Substitutions in a minibinder against a bacterial N-acetyltransferase domain

The binder covered a broad surface of a bacterial N-acetyltransferase domain-containing protein, spanning an exposed strand edge, a helical patch rich in hydrophobic side chains, and a rim of charged residues. The 66-residue starting design laid a short strand along that edge and placed three helices against the surrounding surface. All structures and binding outcomes here came from computational prediction, and none was measured.

Target sequence: MLSDDLIYLRKLEATDLERAWVWINDPGVYLKIGSQVPVSKSAQLKWFERTDQSADKIILAICIKESDAHVGNVSLDSIENRHRTARLSIFVGDTEQRGKSIGSRAIRLLADYAFNFLNLNRVWCKATSGDHQIIHFYESLGFKIEGVMRQHEYIDGNYVDKMIFGLLKDELEQ

Starting binder sequence: KKPLTEEELRELIKKTMRKFSKKNGILFMDDDDDNPEGSLLIMLSAMKDDNMEEFFELFEEEEDKR

Predicted structure:
Amino acid sequence: MLSDDLIYLRKLEATDLERAWVWINDPGVYLKIGSQVPVSKSAQLKWFERTDQSADKIILAICIKESDAHVGNVSLDSIENRHRTARLSIFVGDTEQRGKSIGSRAIRLLADYAFNFLNLNRVWCKATSGDHQIIHFYESLGFKIEGVMRQHEYIDGNYVDKMIFGLLKDELEQ
Amino acid sequence: KKPLTEEELRELIKKTMRKFSKKNGILFMDDDDDNPEGSLLIMLSAMKDDNMEEFFELFEEEEDKR
Repeated sequence: MLSDDLIYLRKLEATDLERAWVWINDPGVYLKIGSQVPVSKSAQLKWFERTDQSADKIILAICIKESDAHVGNVSLDSIENRHRTARLSIFVGDTEQRGKSIGSRAIRLLADYAFNFLNLNRVWCKATSGDHQIIHFYESLGFKIEGVMRQHEYIDGNYVDKMIFGLLKDELEQ
Repeated sequence: KKPLTEEELRELIKKTMRKFSKKNGILFMDDDDDNPEGSLLIMLSAMKDDNMEEFFELFEEEEDKR
């Protein structure tokens, strides 16, 4: 059930982090990110294991069926079974996947899983306000705007608003 | 340069990702995290090498402004 005709979702595994670990610990990259101490592989694995064992968080890799390429991640966090709700997050990191609806496909798959296998009733997310393309994207999936947290963050010398989007089980659009 | 605090690192990553996402037309949702380095590794796991290189070029540009 965690697949469609183009993509599948699978559990993100520690081995998925190996290439990123090599990059962030490359001296050229490490020096570019300032004086941050490189995170040891052991510390990263321990942190990842705690996250992987958490009852309130699920992180899935978005993969292309044809190639098995890992092109993004989707997650549920703040899972509260008593209230049947969770927060949804997505990142599609492969720029060559533009125009293929990878994000909407992945959100539909994850929301379906959340509602029908995890027995959740509601998923929600936050996004920067004022991006009408993002608003239309989420509304096309059935998400509704639930509020605006005015001047919620201070980024790059400016206050930015945050929008709250919610999706109920019966609102998922196909 | 002096070390980034966790909050400064988190903000710089978000700022860089916002620019990267707008430039490349990709989807990015804000995430709350208590381990910004770990969260960065998870994001990078889904990028190809050319995308990671571009991301860190933007990261350096934004860091130089602070």

Each variant was made from, and compared with, the baseline, meaning the best design up to that point. Substituted residues always belong to the binder, and their partners are marked as the target's.

Variant 1. Asp30 to Glu with Asp49 to Pro was predicted to diminish binding. Glu30 kept the salt bridge to target Lys162, remained near the like-charged target Glu153, and added a hydrogen bond to target Thr128. Pro49 gave up the aspartate's salt bridge to target Arg19 and its hydrogen bond and packing with target Trp23, which seemed the likelier cost.

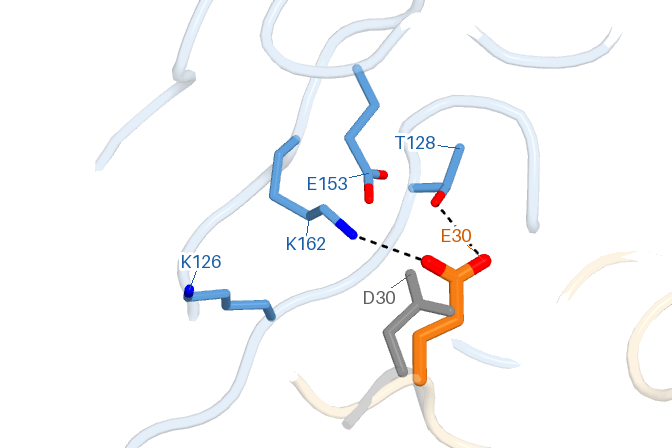
Asp30 to Glu near target Thr128, Glu153 and Lys162, with the old side chain gray, the new one orange and target residues blue. Throughout, dashed lines are the polar contacts of just the one model drawn; only those that persist from model to model count as bonds in the text.

Variant 2. Lys15 to His and Leu44 to Ile were together computed to be unfavorable. Histidine, shorter and usually uncharged, lost the lysine's salt bridge to target Asp156. Ile44 still lay against target Ala20 and also reached target Ile24, but binder Ala46 and Asp49 lost packing nearby. Either substitution could have been responsible.

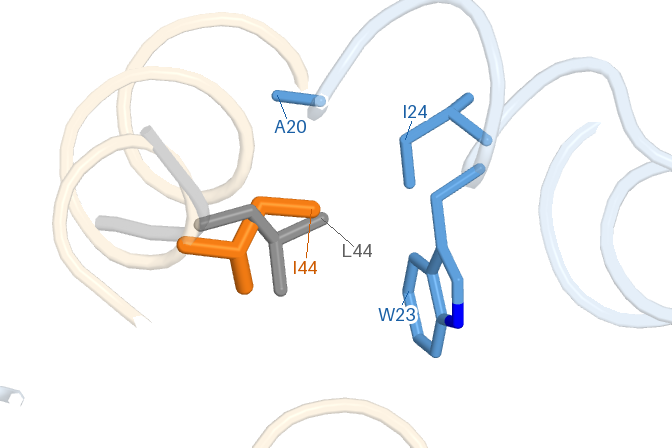
Leu44 to Ile beside target Ala20, Trp23 and Ile24.

Variant 3. Predicted binding diminished with Asp30 to Asn and Met47 to Ile. The neutral Asn30 rested on target Ser89, escaping repulsion from target Glu153 but surrendering the salt bridge to target Lys162. Ile47 held on to target Phe91 and the backbone hydrogen bond to target Arg19, while losing target Gly93.

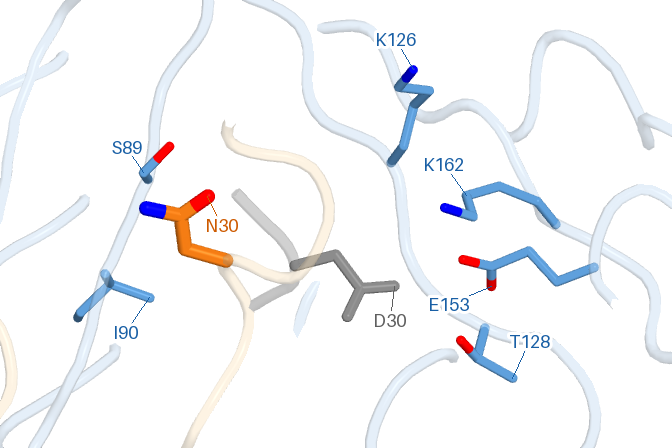
Asp30 to Asn among target Ser89, Glu153 and Lys162.

Variant 4. Leu4 to Ala with Asp30 to Glu left predicted binding about the same. Ala4 lost the leucine's packing and backbone hydrogen bond with target Gln36, and Glu30 made the same contacts as in variant 1. The glutamate thus appeared tolerable, pointing to Pro49 as that variant's problem.

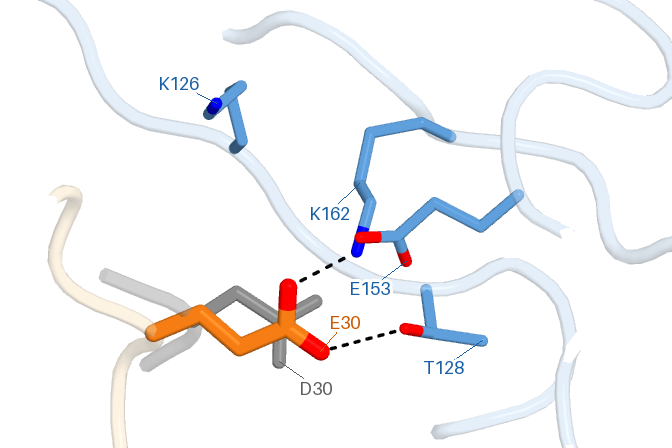
Asp30 to Glu beside target Thr128, Glu153 and Lys162.

Variant 5. Lys14 to Tyr and Phe28 to Trp were computed to be roughly neutral. Tyr14 dropped the salt bridge to target Glu153 and found no lasting partner. On the binder's strand, Trp28 packed against target Phe91 as phenylalanine had, so the larger ring seemed to add little.

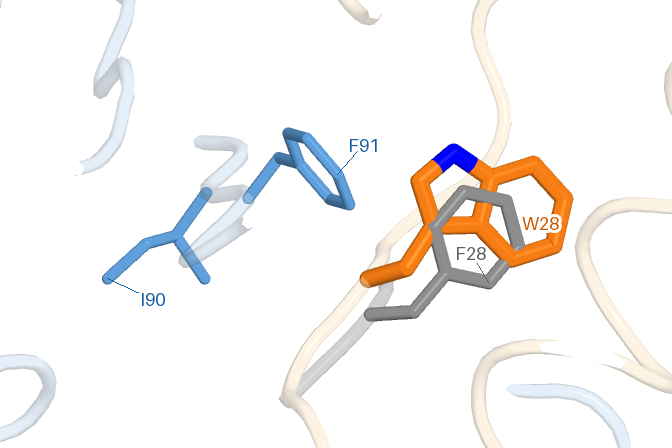
Phe28 to Trp next to target Ile90 and Phe91.

Variant 6. Met17 to Ser with Phe28 to Asn also made little predicted difference. Ser17 no longer reached target Phe91, whereas Asn28 still lay against it. Since both a larger aromatic and a small amide were accommodated, position 28 apparently placed few demands on its side chain.

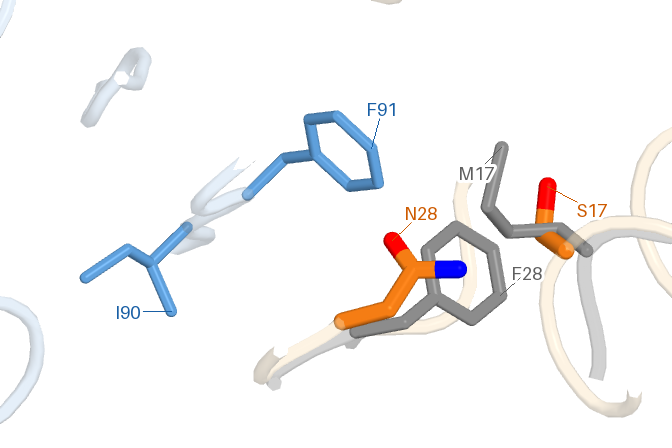
Phe28 to Asn and Met17 to Ser near target Ile90 and Phe91.

Variant 7. The pairing of Lys15 to Phe with Leu44 to Phe was computed to be unfavorable. Phe15 traded the salt bridge to target Asp156 for packing on target Ile155. Phe44 added target Trp23 to its contact with target Ala20, but neighboring binder Met43 and Ser45 lost packing, suggesting that the ring disturbed the seating of the second helix.

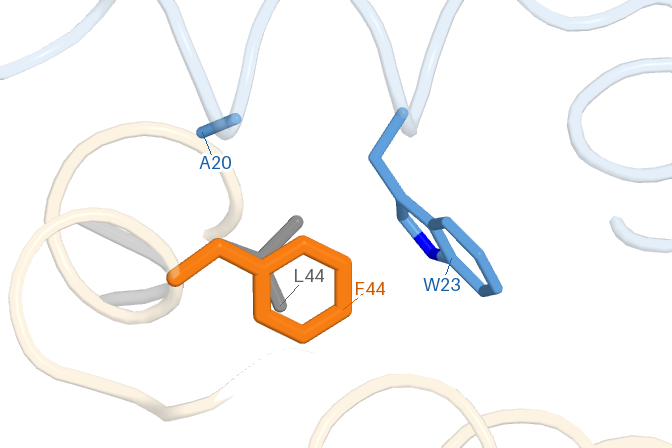
Leu44 to Phe against target Ala20 and Trp23.

Variant 8. Ile26 to Met with Met52 to Ile was predicted to boost binding, and both were carried into a new baseline. In the loop before the strand, Met26 retained target Phe91 and Thr95 and added target Gly93, perhaps because a flexible, unbranched chain could lie closer to that backbone. Ile52 kept the contact with target Trp23. Binder Leu41 and Ile42 also gained packing, so the source of the benefit was uncertain.

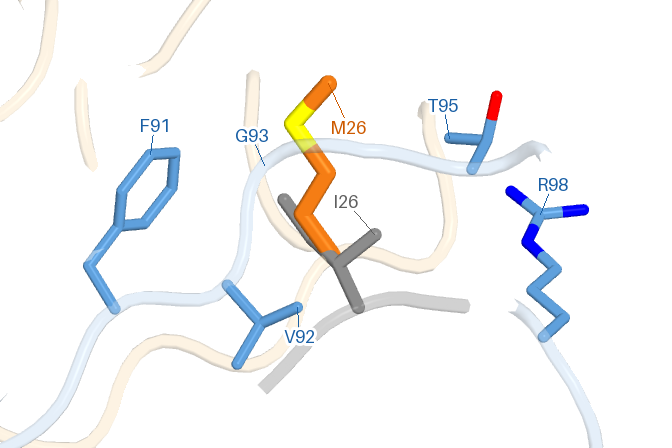
Ile26 to Met over target Phe91, Gly93 and Thr95.

Variant 9. Asp32 to Trp and Ile42 to His were predicted to diminish binding sharply. Trp32 exchanged a salt bridge to target Lys126 for packing on target Asn73, Ser89, Ile90 and Phe91. His42 kept target Trp47, Ile59 and the backbone hydrogen bond to target Asn73, but lost packing on target Leu12 and Asn73. A polar ring probably suited this largely hydrophobic pocket poorly.

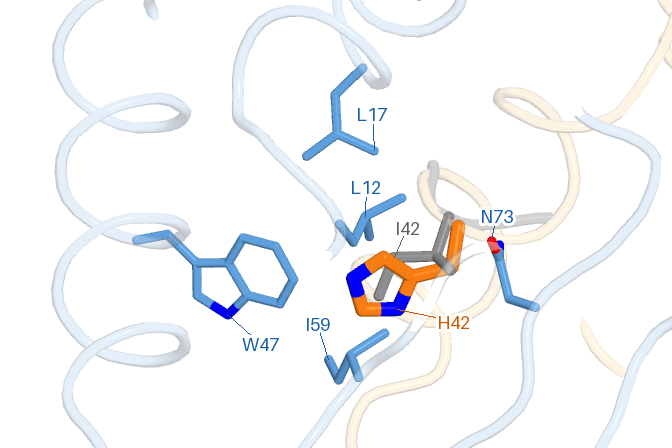
Ile42 to His among target Leu12, Trp47, Ile59 and Asn73.

Variant 10. Leu41 to Met with Met47 to Leu was computed to be favorable, and both joined the baseline. Met41 stayed on target Ala20, Trp21 and Ile24 while letting go of target Leu17 and Gln44. Leu47 preserved the packing on target Phe91 and the backbone hydrogen bond to target Arg19. The contacts did not explain the gain.

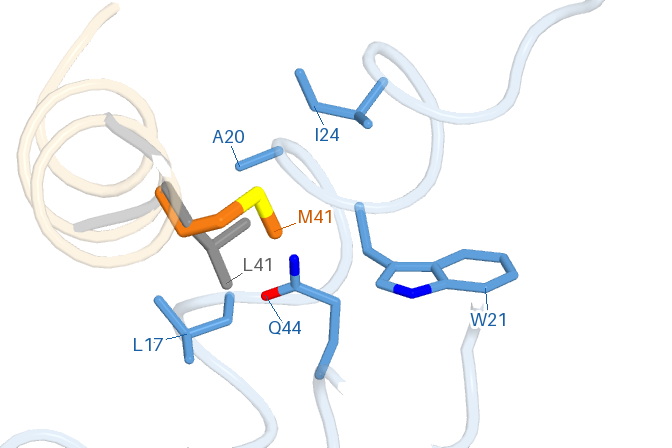
Leu41 to Met beside target Ala20, Trp21 and Ile24.

Variant 11. Asp30 to Tyr and Asn35 to Trp diminished predicted binding. In this baseline, both original residues only grazed the target. Tyr30 now packed on target Ser89, Ile90 and Phe91, and Trp35 on target Trp47 and Thr51. The added contact brought no benefit, possibly because the bulky rings strained the binder's loop.

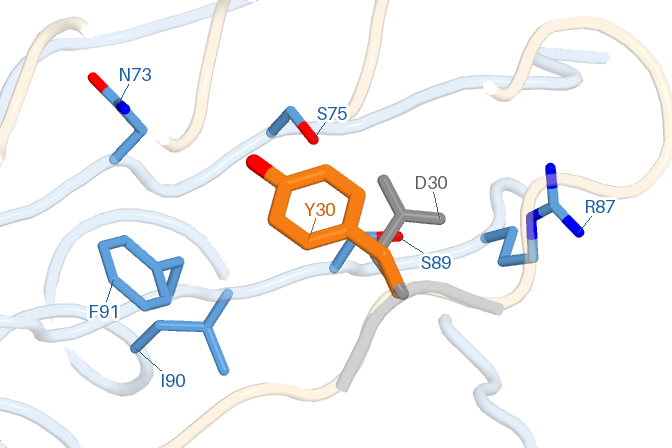
Asp30 to Tyr near target Ser89, Ile90 and Phe91.

Variant 12. Asp31 to Ser with Ile42 to Ser was computed to be unfavorable. Position 31 had little target contact before or after. Ser42 added a hydrogen bond to target Asn73 but abandoned the packing on target Leu12, Trp47, Ile59 and Asn73. As with histidine, polarity seemed a poor exchange for isoleucine's hydrophobic fit.

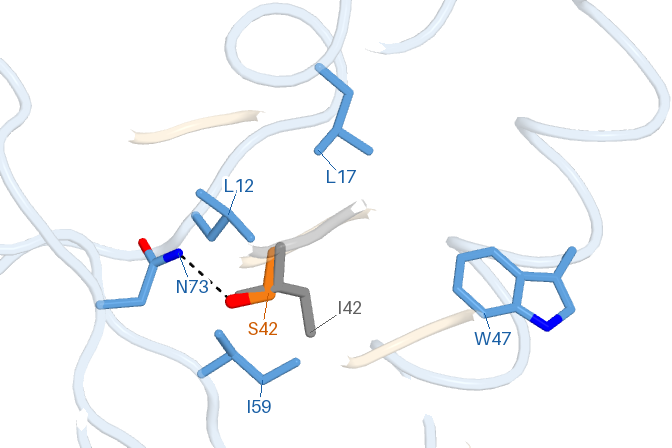
Ile42 to Ser among target Leu12, Trp47, Ile59 and Asn73.

Variant 13. Leu4 to Ile and Leu47 to Glu were computed to be strongly unfavorable. No reliable bound arrangement emerged, so new contacts could not be assigned. Leu4 had only brushed target Ile33, while Leu47 had packed on target Phe91. Placing a carboxylate against that aromatic ring was the more plausible cause.

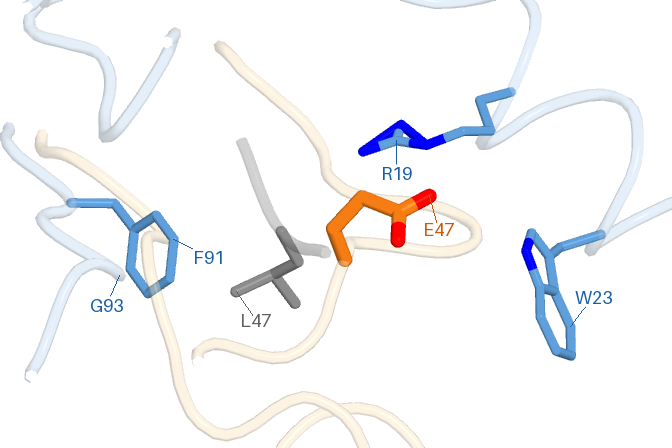
Leu47 to Glu, overlaid on the earlier design's pose, near target Arg19, Trp23 and Phe91.

Variant 14. With Leu27 to Val and Leu44 to Ile, binding was predicted to diminish. Val27 maintained the backbone pairing with target Val92 and packing on target Val92 and Phe137, but the shorter chain no longer reached target Ile90. Ile44 contacted target Ala20 as leucine had, although β-branched residues are generally less suited to helices.

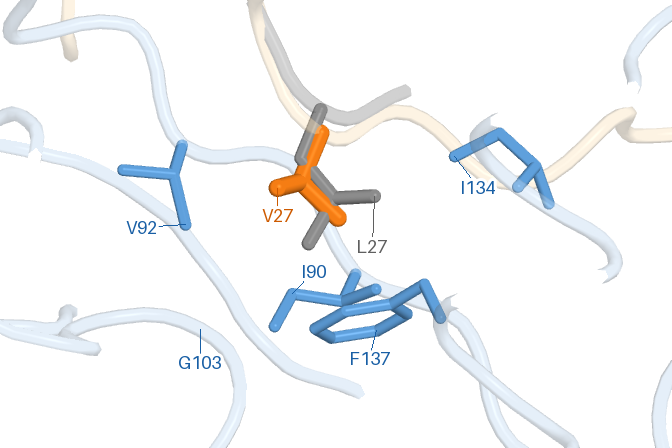
Leu27 to Val beside target Ile90, Val92 and Phe137.

Variant 15. Gly38 to Phe plus Leu44 to Trp was computed to be unfavorable. Phe38 packed on target Trp47 and Phe48, where glycine had scarcely made contact, and Trp44 spread from target Ala20 onto target Trp23 and Ile24. Meanwhile binder Ile42 lost target Trp47 and binder Phe56 lost target Ile24, suggesting that the new rings displaced existing packing.

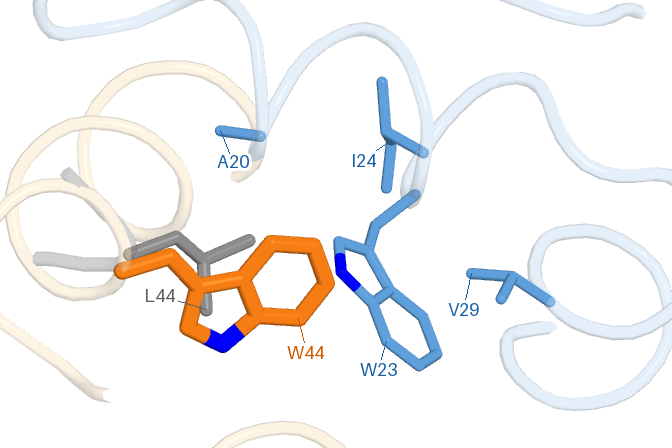
Leu44 to Trp against target Ala20, Trp23 and Ile24.

Variant 16. A large drop in binding was predicted for Ala46 to Gly with Glu53 to Ser. The alanine had fitted against target His70, Gly72 and Phe91, whereas glycine made only glancing contact. Ser53 still lay on target Trp23. Removing the methyl group may have left a gap and loosened the second helix.

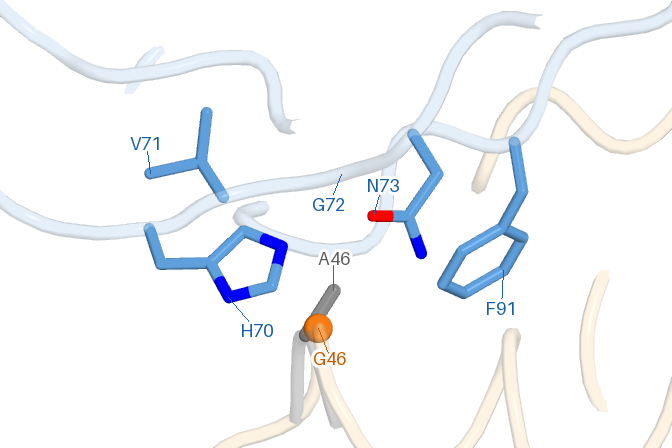
Ala46 to Gly near target His70, Gly72 and Phe91.

Variant 17. Leu44 to Tyr and Phe56 to Tyr were computed to be highly unfavorable. Tyr44 packed on target Ala20 just as leucine had. Tyr56 kept target Val29 and Ile33 but shifted from target Ile24 to Trp23. Burying hydroxyl groups on this nonpolar patch might have been costly, though the contacts did not account for so large a loss.

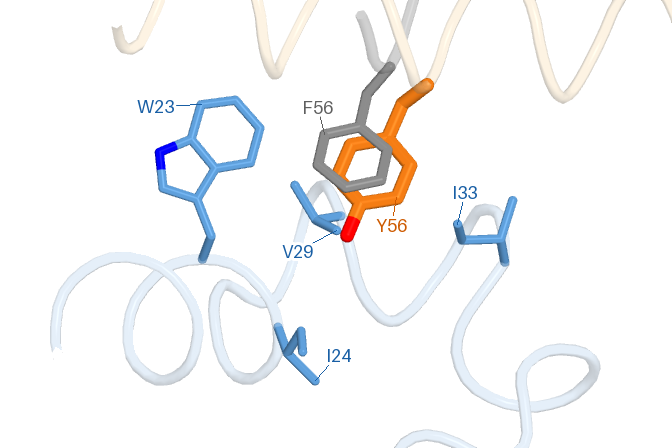
Phe56 to Tyr among target Trp23, Ile24, Val29 and Ile33.

Variant 18. Met29 to Ala with Asn35 to Asp was predicted to boost binding, and both entered the baseline. Ala29 retained the backbone pairing with target Ile90 and packing on target Tyr138, and added target Ile134, perhaps because the smaller side chain let the strand settle closer. Asp35, like the asparagine, only skimmed target Trp47. Their separate effects were not resolved.

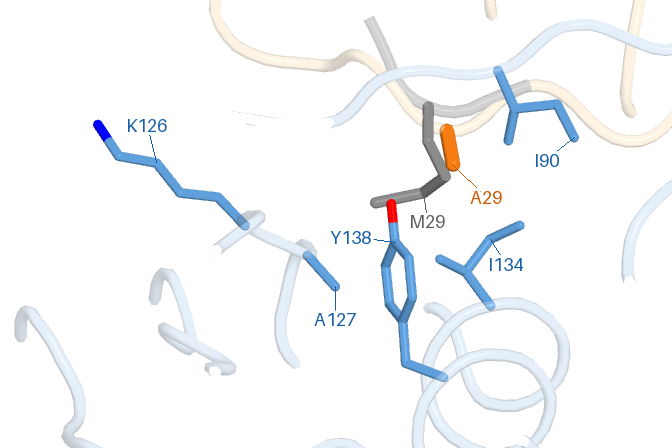
Met29 to Ala beside target Ile90, Ile134 and Tyr138.

Variant 19. Met26 to Asp and Glu63 to Trp greatly diminished predicted binding. Asp26 lost the methionine's packing on target Phe91, Gly93 and Thr95, and binder Ala29 lost its backbone pairing with target Ile90. Trp63, replacing a marginal contact with target Lys32, packed on target Ile33. A short, charged residue at position 26 probably unsettled the adjoining strand.

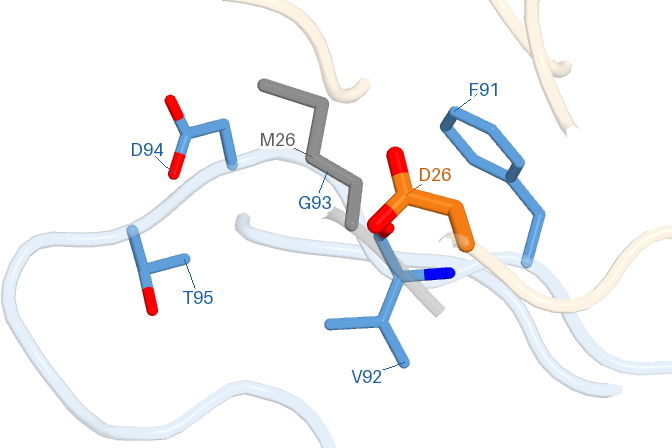
Met26 to Asp near target Phe91, Gly93 and Thr95.

The best design overall was variant 18, with a confidently modelled interface and predicted binding far better than at the start. It carried Ile26 to Met, Met29 to Ala, Asn35 to Asp, Leu41 to Met, Met47 to Leu and Met52 to Ile.

Final binder sequence: KKPLTEEELRELIKKTMRKFSKKNGMLFADDDDDDPEGSLMIMLSALKDDNIEEFFELFEEEEDKR

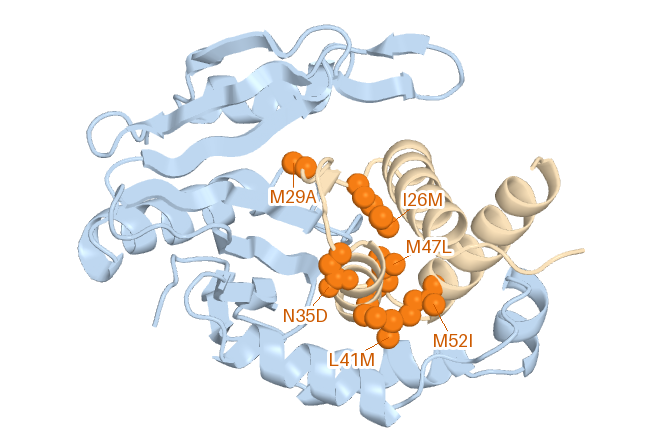
The whole final complex, with the target pale blue, the binder pale orange and side chains that differ from the start as orange spheres.

Because substitutions came in pairs, the preferences at individual positions remained inferences. The predictions favored a binder strand paired with target Ile90 and Val92, with leucine at binder position 27 reaching target Phe137 and alanine at 29 against target Ile134 and Tyr138. Around target Phe91, they favored methionine at binder position 26, alanine at 46 and leucine at 47, while position 28 was permissive.

On the helical side, the favored binder residues were hydrophobic: Met41 and Leu44 on target Ala20, Ile42 by target Ile59, Ile52 on target Trp23, and Phe56 on target Val29 and Ile33. At the rim, the predictions supported keeping binder Lys15 opposite target Asp156 and binder Asp49 opposite target Arg19. They argued against acidic residues at binder positions 26 and 47, polar ones at 42, glycine at 46, any tested replacement of Leu44, and large aromatics that merely added contact.